A binder for this site on the bacterial plasmid maintenance system killer protein must deal with mixed chemistry: a helical surface where nonpolar side chains lie among charged and polar ones, next to a loop with exposed backbone. Covering such a surface displaces water from both kinds of group, which is generally favorable for the nonpolar ones and costly for the polar ones unless they find new partners. The binder here is a 115-residue nanobody. None of its versions has been made or assayed, so all structures and binding effects are predictions.

Target sequence: MIKSYADKRTEKFATDGKHKSIPSHIIKRALMRLVQIDSATCLNDLCLPSSNHLEGLFGDRKGQSGIRINQQYRVFFIFIGGNAYDVEIVNYY

Starting nanobody: QLQLVESGGGLVQAGGSMRLSCAASRNVEDDLVGWHRQAPGKQRELVAKIIGEAVAYADSVKGRFTISRDNTKNTVYLQMNSLKVEDTAVYYCAALEVARVETYWGQGTQVTVSS

Predicted structure:
């Protein structure tokens, strides 16, 4: 389950389905990714669907995982003990 | 304007099963549709949600409840198995219409689980 968000805009988007910083064309896929993270019981659950492109992160984000919304946007999170923490929608350029 | 009509509620014995239906006025495959419930004296809580092929459940109903959608009938279902007295509530269907970013609610259906 999702237990925390990294920022207020991601939290508001997850609650309301909108935030002015989240483009309308990614809303459906972003919501689908959040629902998938919320349902996951282990990190391996997020390997499917393969369009998630689950990956471990490096550098300043070491210890985080990411799944893909589209070529530009990702959802980053920490996954521990069946729960997701610091969930964040990121413009990954 | 998206309209949602719940049906299928009623009285059931503990351990029993029941299926709720949420009939939408159009296809809702692209929308976030959820079942919520409100027991007397309690806050409304999300029970299950579906968008596209993604589904999630509240911990209290995992393994007992299943959400599904039939796109040919514009209907979202909640299959409730192994019902408990604490599942007694008014169950609401809600949909976040992604294109408009508006939430629509049905009127609710009562589910009563007797011991």
């Amino acid at each position: 389950m999702i237990k925390s968000y990294a920022d207020k805009r991601t939290e508001k988007f997850a609650t309301d389905g909108k935030h002015k910083s989240i483009p309308s064309h990614i809303i459906k896929r972003a919501l689908m990714r959040l629902v998938q993270i919320d349902s996951a019981t282990c990190l391996n659950d997020l390997c499917l669907p393969s369009s998630n492109h689950l990956e471990g992160l490096f550098g300043d984000r070491k210890g985080q995982s990411g799944i893909r919304i589209n070529q530009q946007y990702r959802v980053f999170f920490i996954f521990i003990g069946g729960n997701a923490y610091d969930v964040e929608i990121v413009n990954y350029y | 304007q998206l309209q949602l009509v719940e049906s299928g509620g009623g009285l059931v014995q503990a351990g029993g099963s029941m299926r709720l239906s949420c009939a939408a006025s159009r296809n809702v495959e692209d929308d976030l549709v959820g079942w919520h419930r409100q027991a007397p004296g309690k806050q409304r809580e999300l029970v299950a949600k579906i968008i596209g092929e993604a589904v999630a459940y509240a911990d209290s109903v995992k393994g007992r409840f299943t959400i599904s959608r039939d796109n040919t009938k514009n209907t979202v279902y909640l299959q409730m198995n192994s019902l408990k007295v604490e599942d007694t509530a008014v169950y609401y269907c809600a949909a976040l219409e992604v294109a408009r970013v508006e939430t629509y609610w049905g009127q609710g259906t009562q589910v009563t689980v007797s011991s």

Residues are numbered sequentially along each chain, without an antibody numbering scheme. Every change is in the binder, and each mutant is built on the running best, initially the starting nanobody.

## Mutant 1: position 30

The change p.Asp30Thr replaces a CDR1 aspartate that lies against target Lys28 and forms a salt bridge with it. Against the running best, this mutant loses heavily on predicted affinity. The model finds no reliable placement for it, plausibly because neutral threonine cannot supply the lysine's countercharge.

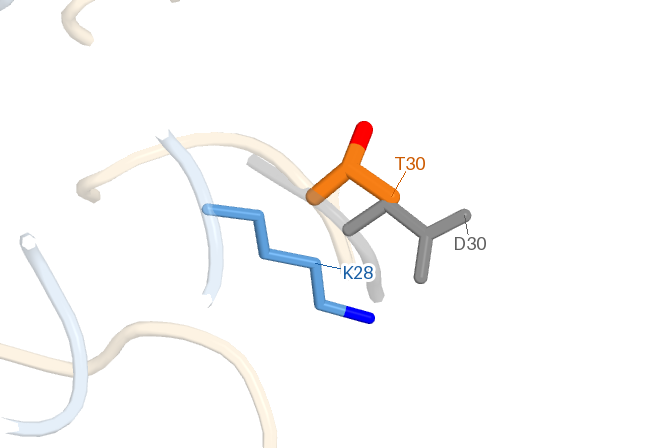
The p.Asp30Thr site with target Lys28; in all close-ups the old side chain is gray, the new one orange and target residues blue. Throughout, dashed lines are the polar contacts of just the one model drawn; the text counts only contacts that most of the models share.

## Mutant 2: position 30

With p.Asp30Lys, the same partner of target Lys28 becomes positively charged. What this does to modelled binding is weaken it greatly. Again no dependable complex emerges. Repulsion may contribute, but since threonine also fares badly, loss of the salt bridge is the simpler shared explanation.

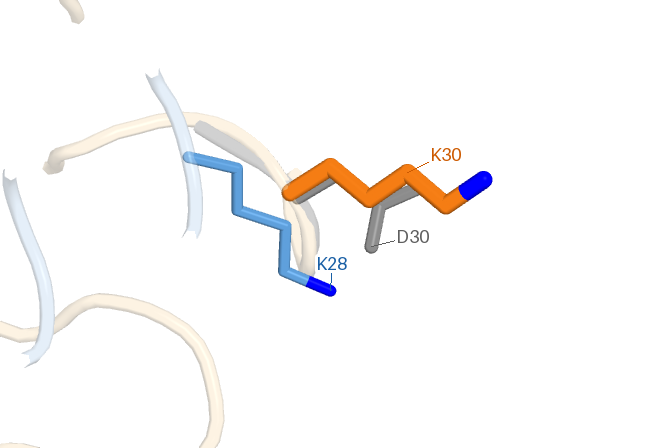
The p.Asp30Lys change, overlaid on the earlier design's pose, with target Lys28.

## Mutant 3: position 29

The change p.Glu29His alters the neighboring CDR1 acid, which only grazes target Lys28. Introducing it leaves predicted affinity about the same, and it is not kept. Histidine grazes the lysine too, suggesting that this charge matters little. Elsewhere, binder Val55 gains a backbone hydrogen bond to target Ser39 and binder Ala56 meets target Asp38, without evident net benefit.

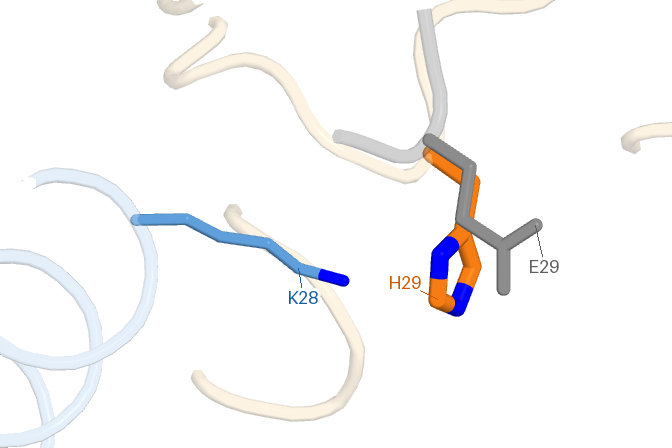
The p.Glu29His site with target Lys28.

## Mutant 4: positions 51 and 52

In CDR2, p.Ile51Leu + p.Gly52Met changes an isoleucine resting on target Lys28, Leu31, Met32 and Val35, and a glycine that skims Met32. Relative to the running best, the pair greatly weakens the predicted association. Leu51 retains only target Leu31 and Met32, while Met52 settles against Met32. Either the narrower coverage or the bulk replacing glycine could be responsible.

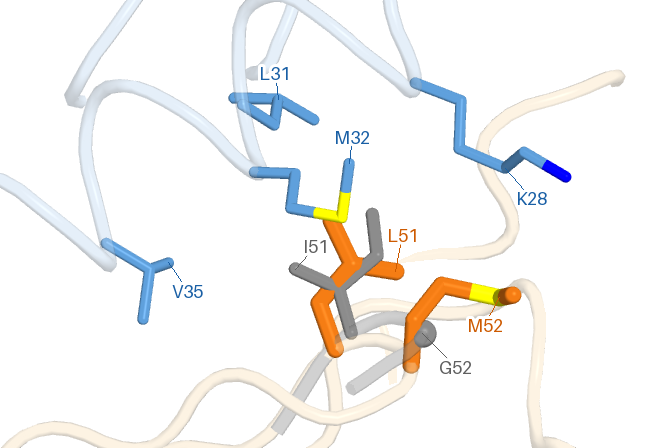
The p.Ile51Leu + p.Gly52Met changes with target Lys28, Leu31, Met32 and Val35.

## Mutant 5: position 56

The change p.Ala56His puts a ring in place of a CDR2 methyl group that contacts target Ser39. Against the running best, the mutant falls far behind on computed affinity. Its binding geometry is uncertain, but histidine may need more room than the target helix leaves here.

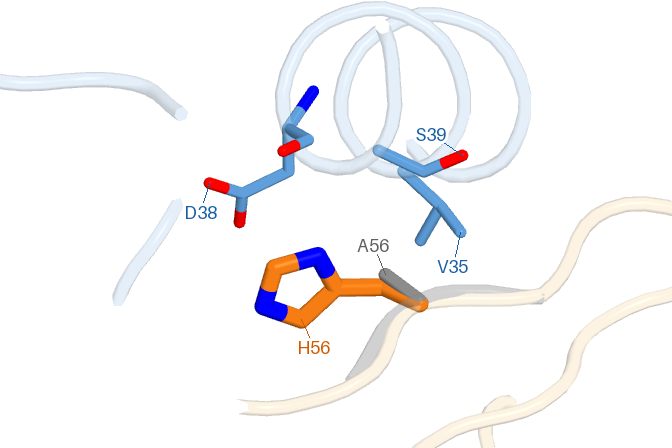
The p.Ala56His site with target Val35, Asp38 and Ser39.

## Mutant 6: position 51

With p.Ile51Gln, an amide replaces the side chain spanning target Lys28, Leu31, Met32 and Val35. The predicted effect on binding is a severe weakening. No credible arrangement of the complex is found. Burying a polar group on this largely nonpolar patch is probably costly, and the contacts lost with leucine hint that shape also matters.

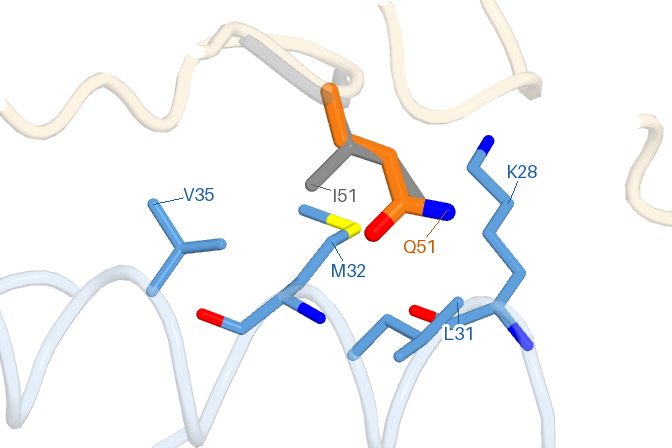
The p.Ile51Gln change, overlaid on the earlier pose, with target Lys28, Leu31, Met32 and Val35.

## Mutant 7: position 52

The change p.Gly52Lys adds a long, charged side chain where glycine scarcely reaches target Met32. Introducing it sharply decreases predicted affinity. Lys52 lies against Met32 but brings its charge near target Lys28, while binder Ala56 gains contact with target Asp38. Repulsion is plausible, although the Met52 mutant leaves open a more general need for glycine's small size or flexibility.

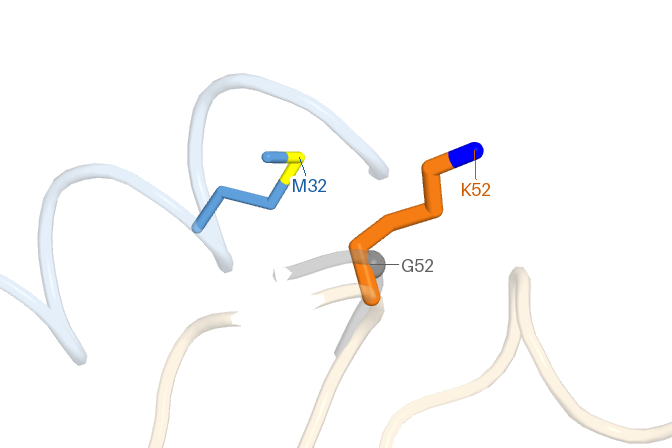
The p.Gly52Lys site with target Met32.

## Mutant 8: positions 54 and 56

The pair p.Ala54Leu + p.Ala56Tyr enlarges two CDR2 alanines, the first touching target Val35 and Gln36, the second target Ser39. Relative to the running best, the modelled association is much weaker. The binder cannot be placed with confidence. Crowding against the helix is a reasonable inference, though this mutant cannot assign it to either position.

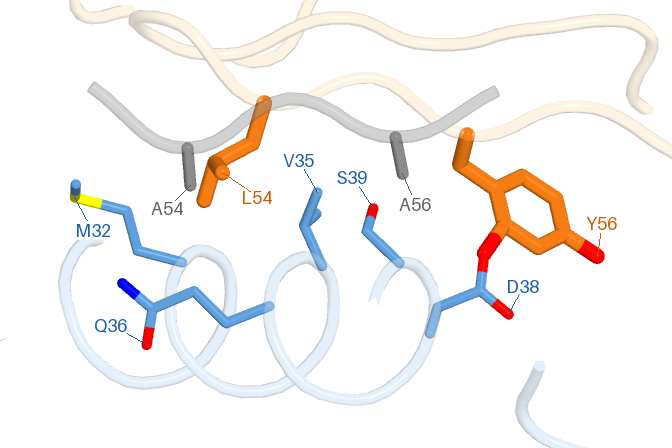
The p.Ala54Leu + p.Ala56Tyr changes with target Met32, Val35, Gln36, Asp38 and Ser39.

## Mutant 9: position 101

In CDR3, p.Val101Thr exchanges a methyl for a hydroxyl on a residue lying against target loop residues Gly17 and Lys18. Against the running best, this mutant wins on predicted affinity and is carried forward. Thr101 keeps the Lys18 contact but no longer rests on Gly17. The contacts alone do not explain the gain; a polar group of similar size may better suit this loop.

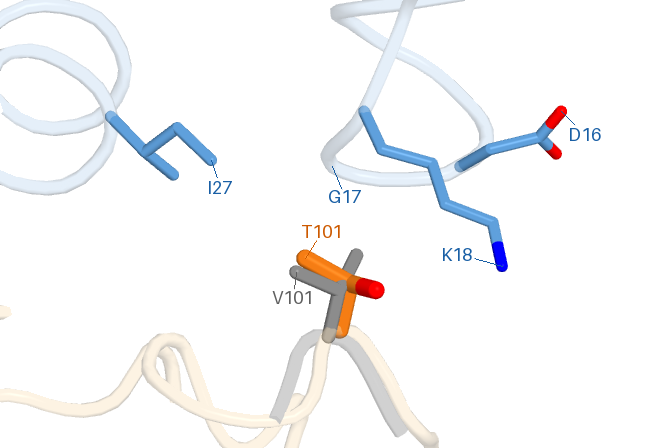
The p.Val101Thr site with target Asp16, Gly17, Lys18 and Ile27.

## Mutant 10: position 98

The change p.Val98Tyr enlarges a CDR3 residue seated on target Ile27 and Lys28. What it does to computed binding is weaken it substantially. Tyr98 keeps Ile27 but loses Lys28, and a new contact between binder Ala56 and target Asp38 does not compensate. Compact valine probably fits against both helix residues more readily than a long aromatic side chain.

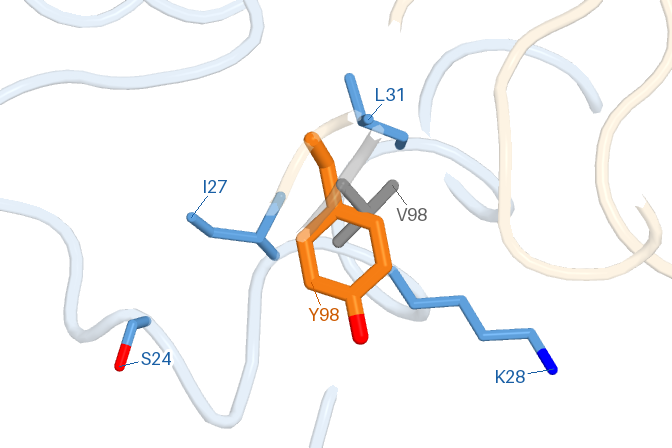
The p.Val98Tyr site with target Ser24, Ile27, Lys28 and Leu31.

## Mutant 11: positions 55 and 96

The pair p.Val55Ile + p.Leu96His changes a CDR2 valine that brushes target Val35 and Ser39, and a CDR3 leucine resting on target Asp16. Introducing both increases predicted affinity, and this mutant becomes the running best. Ile55 remains marginal, whereas His96 lies against target Gly17 and hydrogen bonds to its backbone. Binder Thr101 also gains a backbone hydrogen bond to target Lys18. Better polar pairing with the loop is a likely explanation, but neither change is tested alone.

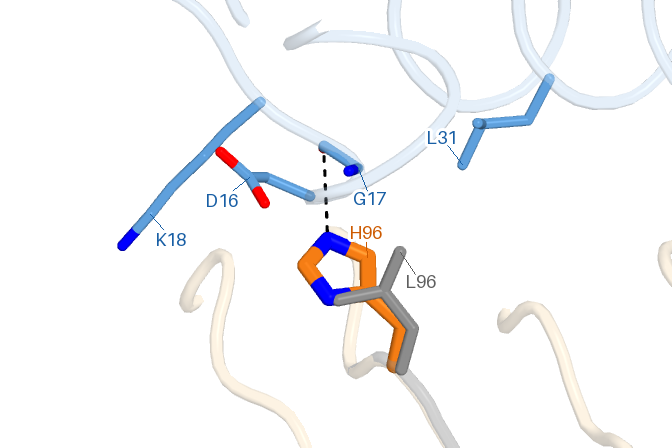
The p.Leu96His site with target Asp16, Gly17, Lys18 and Leu31.

## Mutant 12: position 54

The change p.Ala54Phe adds an aromatic ring to an alanine that now sits against target Met32 and Val35. Relative to the running best, it markedly weakens the predicted association. No trustworthy pose results. Although phenylalanine matches these neighbors in being nonpolar, the space is probably too shallow for it.

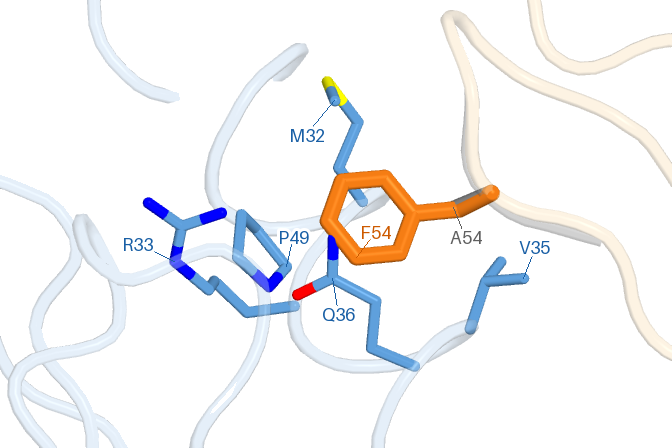
The p.Ala54Phe change, overlaid on the earlier pose, with target Met32, Arg33, Val35, Gln36 and Pro49.

## Mutant 13: positions 54 and 96

With p.Ala54Pro + p.His96Leu, proline replaces the alanine on target Met32 and Val35, and leucine returns in place of the histidine bonded to target Gly17. Against the running best, the mutant loses badly on expected affinity. Its placement is unresolved. Proline may distort CDR2, and leucine cannot make the side-chain hydrogen bond, but the two effects are not separated.

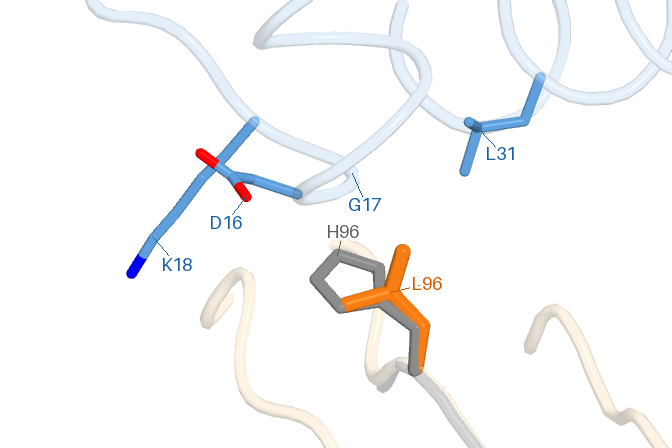
The p.His96Leu change, overlaid on the earlier pose, with target Asp16, Gly17, Lys18 and Leu31.

## Mutant 14: position 54

Here p.Ala54Leu comes alone, at the contact with target Met32 and Val35. Its effect on modelled binding is to weaken it greatly. The complex has no well-defined geometry. Leucine is thus unfavorable even without the Tyr56 that accompanies it in mutant 8, presumably because of its size.

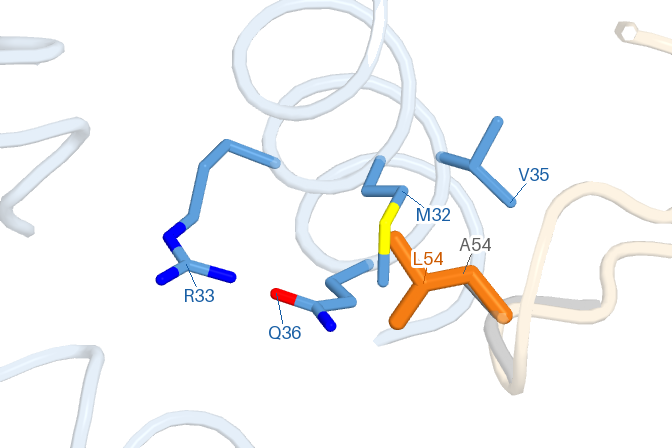
The p.Ala54Leu change, overlaid on the earlier pose, with target Met32, Arg33, Val35 and Gln36.

## Mutant 15: position 54

The change p.Ala54Val makes a smaller addition to the methyl facing target Met32 and Val35. Introducing it decreases predicted affinity steeply. Val54 touches target Val35 and Gln36 but loses Met32. This shift suggests that even modest branching disturbs the close approach of CDR2 to the helix.

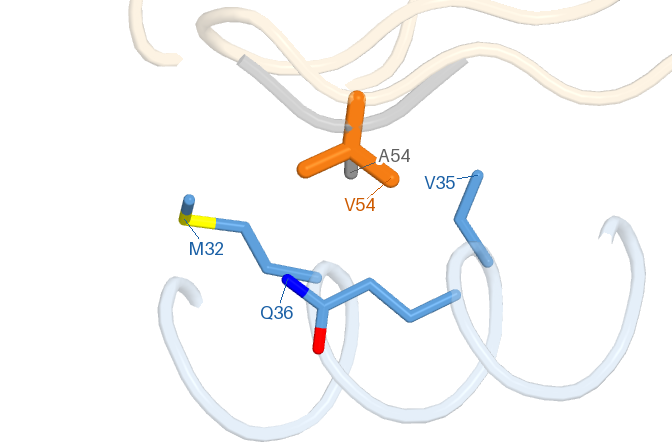
The p.Ala54Val site with target Met32, Val35 and Gln36.

## Mutant 16: positions 52 and 54

The pair p.Gly52Lys + p.Ala54Val alters a glycine that now has no consistent target contact and the alanine on target Met32 and Val35. Relative to the running best, the computed association is far weaker. No convincing pose is obtained. Each change is unfavorable alone, and neither appears to relieve the other.

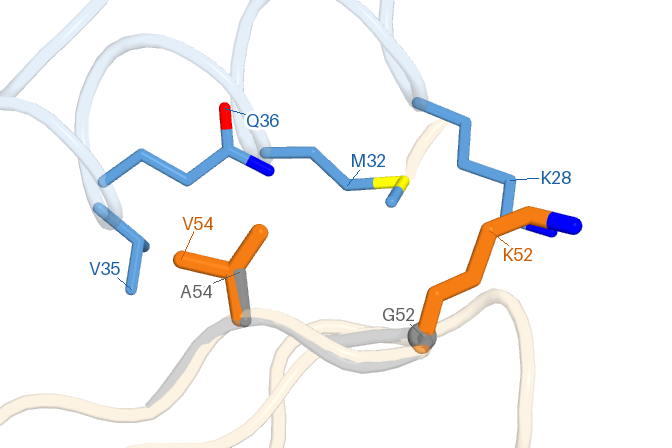
The p.Gly52Lys + p.Ala54Val changes, overlaid on the earlier pose, with target Lys28, Met32, Val35 and Gln36.

## Mutant 17: positions 54 and 55

With p.Ala54Leu + p.Ile55Asn, the alanine on target Met32 and Val35 grows, and the isoleucine skimming target Val35 and Ser39 becomes polar. Against the running best, this mutant loses by a wide margin on predicted affinity. Leu54 contacts target Met32, Val35 and Gln36, while Asn55 stays peripheral. Binder Asp59 gains a salt bridge to target Lys3 and binder His96 a hydrogen bond to the backbone of target Asp16, but binder Ile51 loses target Lys28. The larger residue may shift the binder, so that new contacts come at the expense of the original fit.

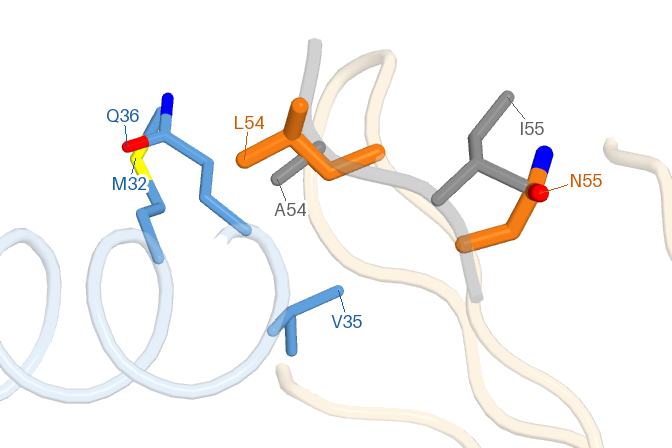
The p.Ala54Leu + p.Ile55Asn changes with target Met32, Val35 and Gln36.

## The resulting interface

The best design overall is mutant 11, which carries p.Val55Ile + p.Leu96His + p.Val101Thr. It is predicted to bind more strongly than the starting nanobody, with a confidently modelled interface.

Final sequence: QLQLVESGGGLVQAGGSMRLSCAASRNVEDDLVGWHRQAPGKQRELVAKIIGEAIAYADSVKGRFTISRDNTKNTVYLQMNSLKVEDTAVYYCAAHEVARTETYWGQGTQVTVSS

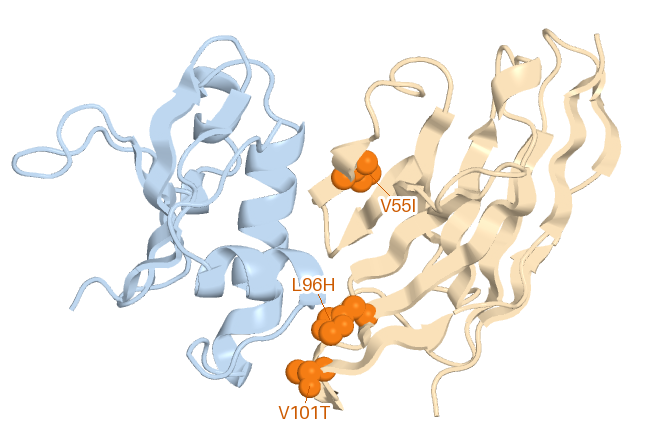
The whole final complex, with the target pale blue, the binder pale orange and side chains that differ from the start as orange spheres.

Along the target helix, the predictions favor a close nonpolar fit flanked by complementary charges. Binder Ile51 covers target Lys28, Leu31, Met32 and Val35, supported by compact binder Val98 on target Ile27 and Lys28 and by binder Leu32 on target Leu31. An acid at binder position 30 pairs with target Lys28, and binder Lys49 pairs with target Asp38. The contributions of Leu32 and Lys49 are untested, as is that of framework Asp59, which touches target Met1.

At the target loop, the predictions favor polar residues: Thr101 against target Lys18, and His96, introduced together with Ile55, bonded to the backbone of target Gly17. In CDR2 they favor keeping Gly52, Ala54 and Ala56 small. They disfavor removing the acid at position 30, placing an amide at 51, adding positive charge near target Lys28, and adding bulk at 54, 56 or 98, with even valine too much at position 54.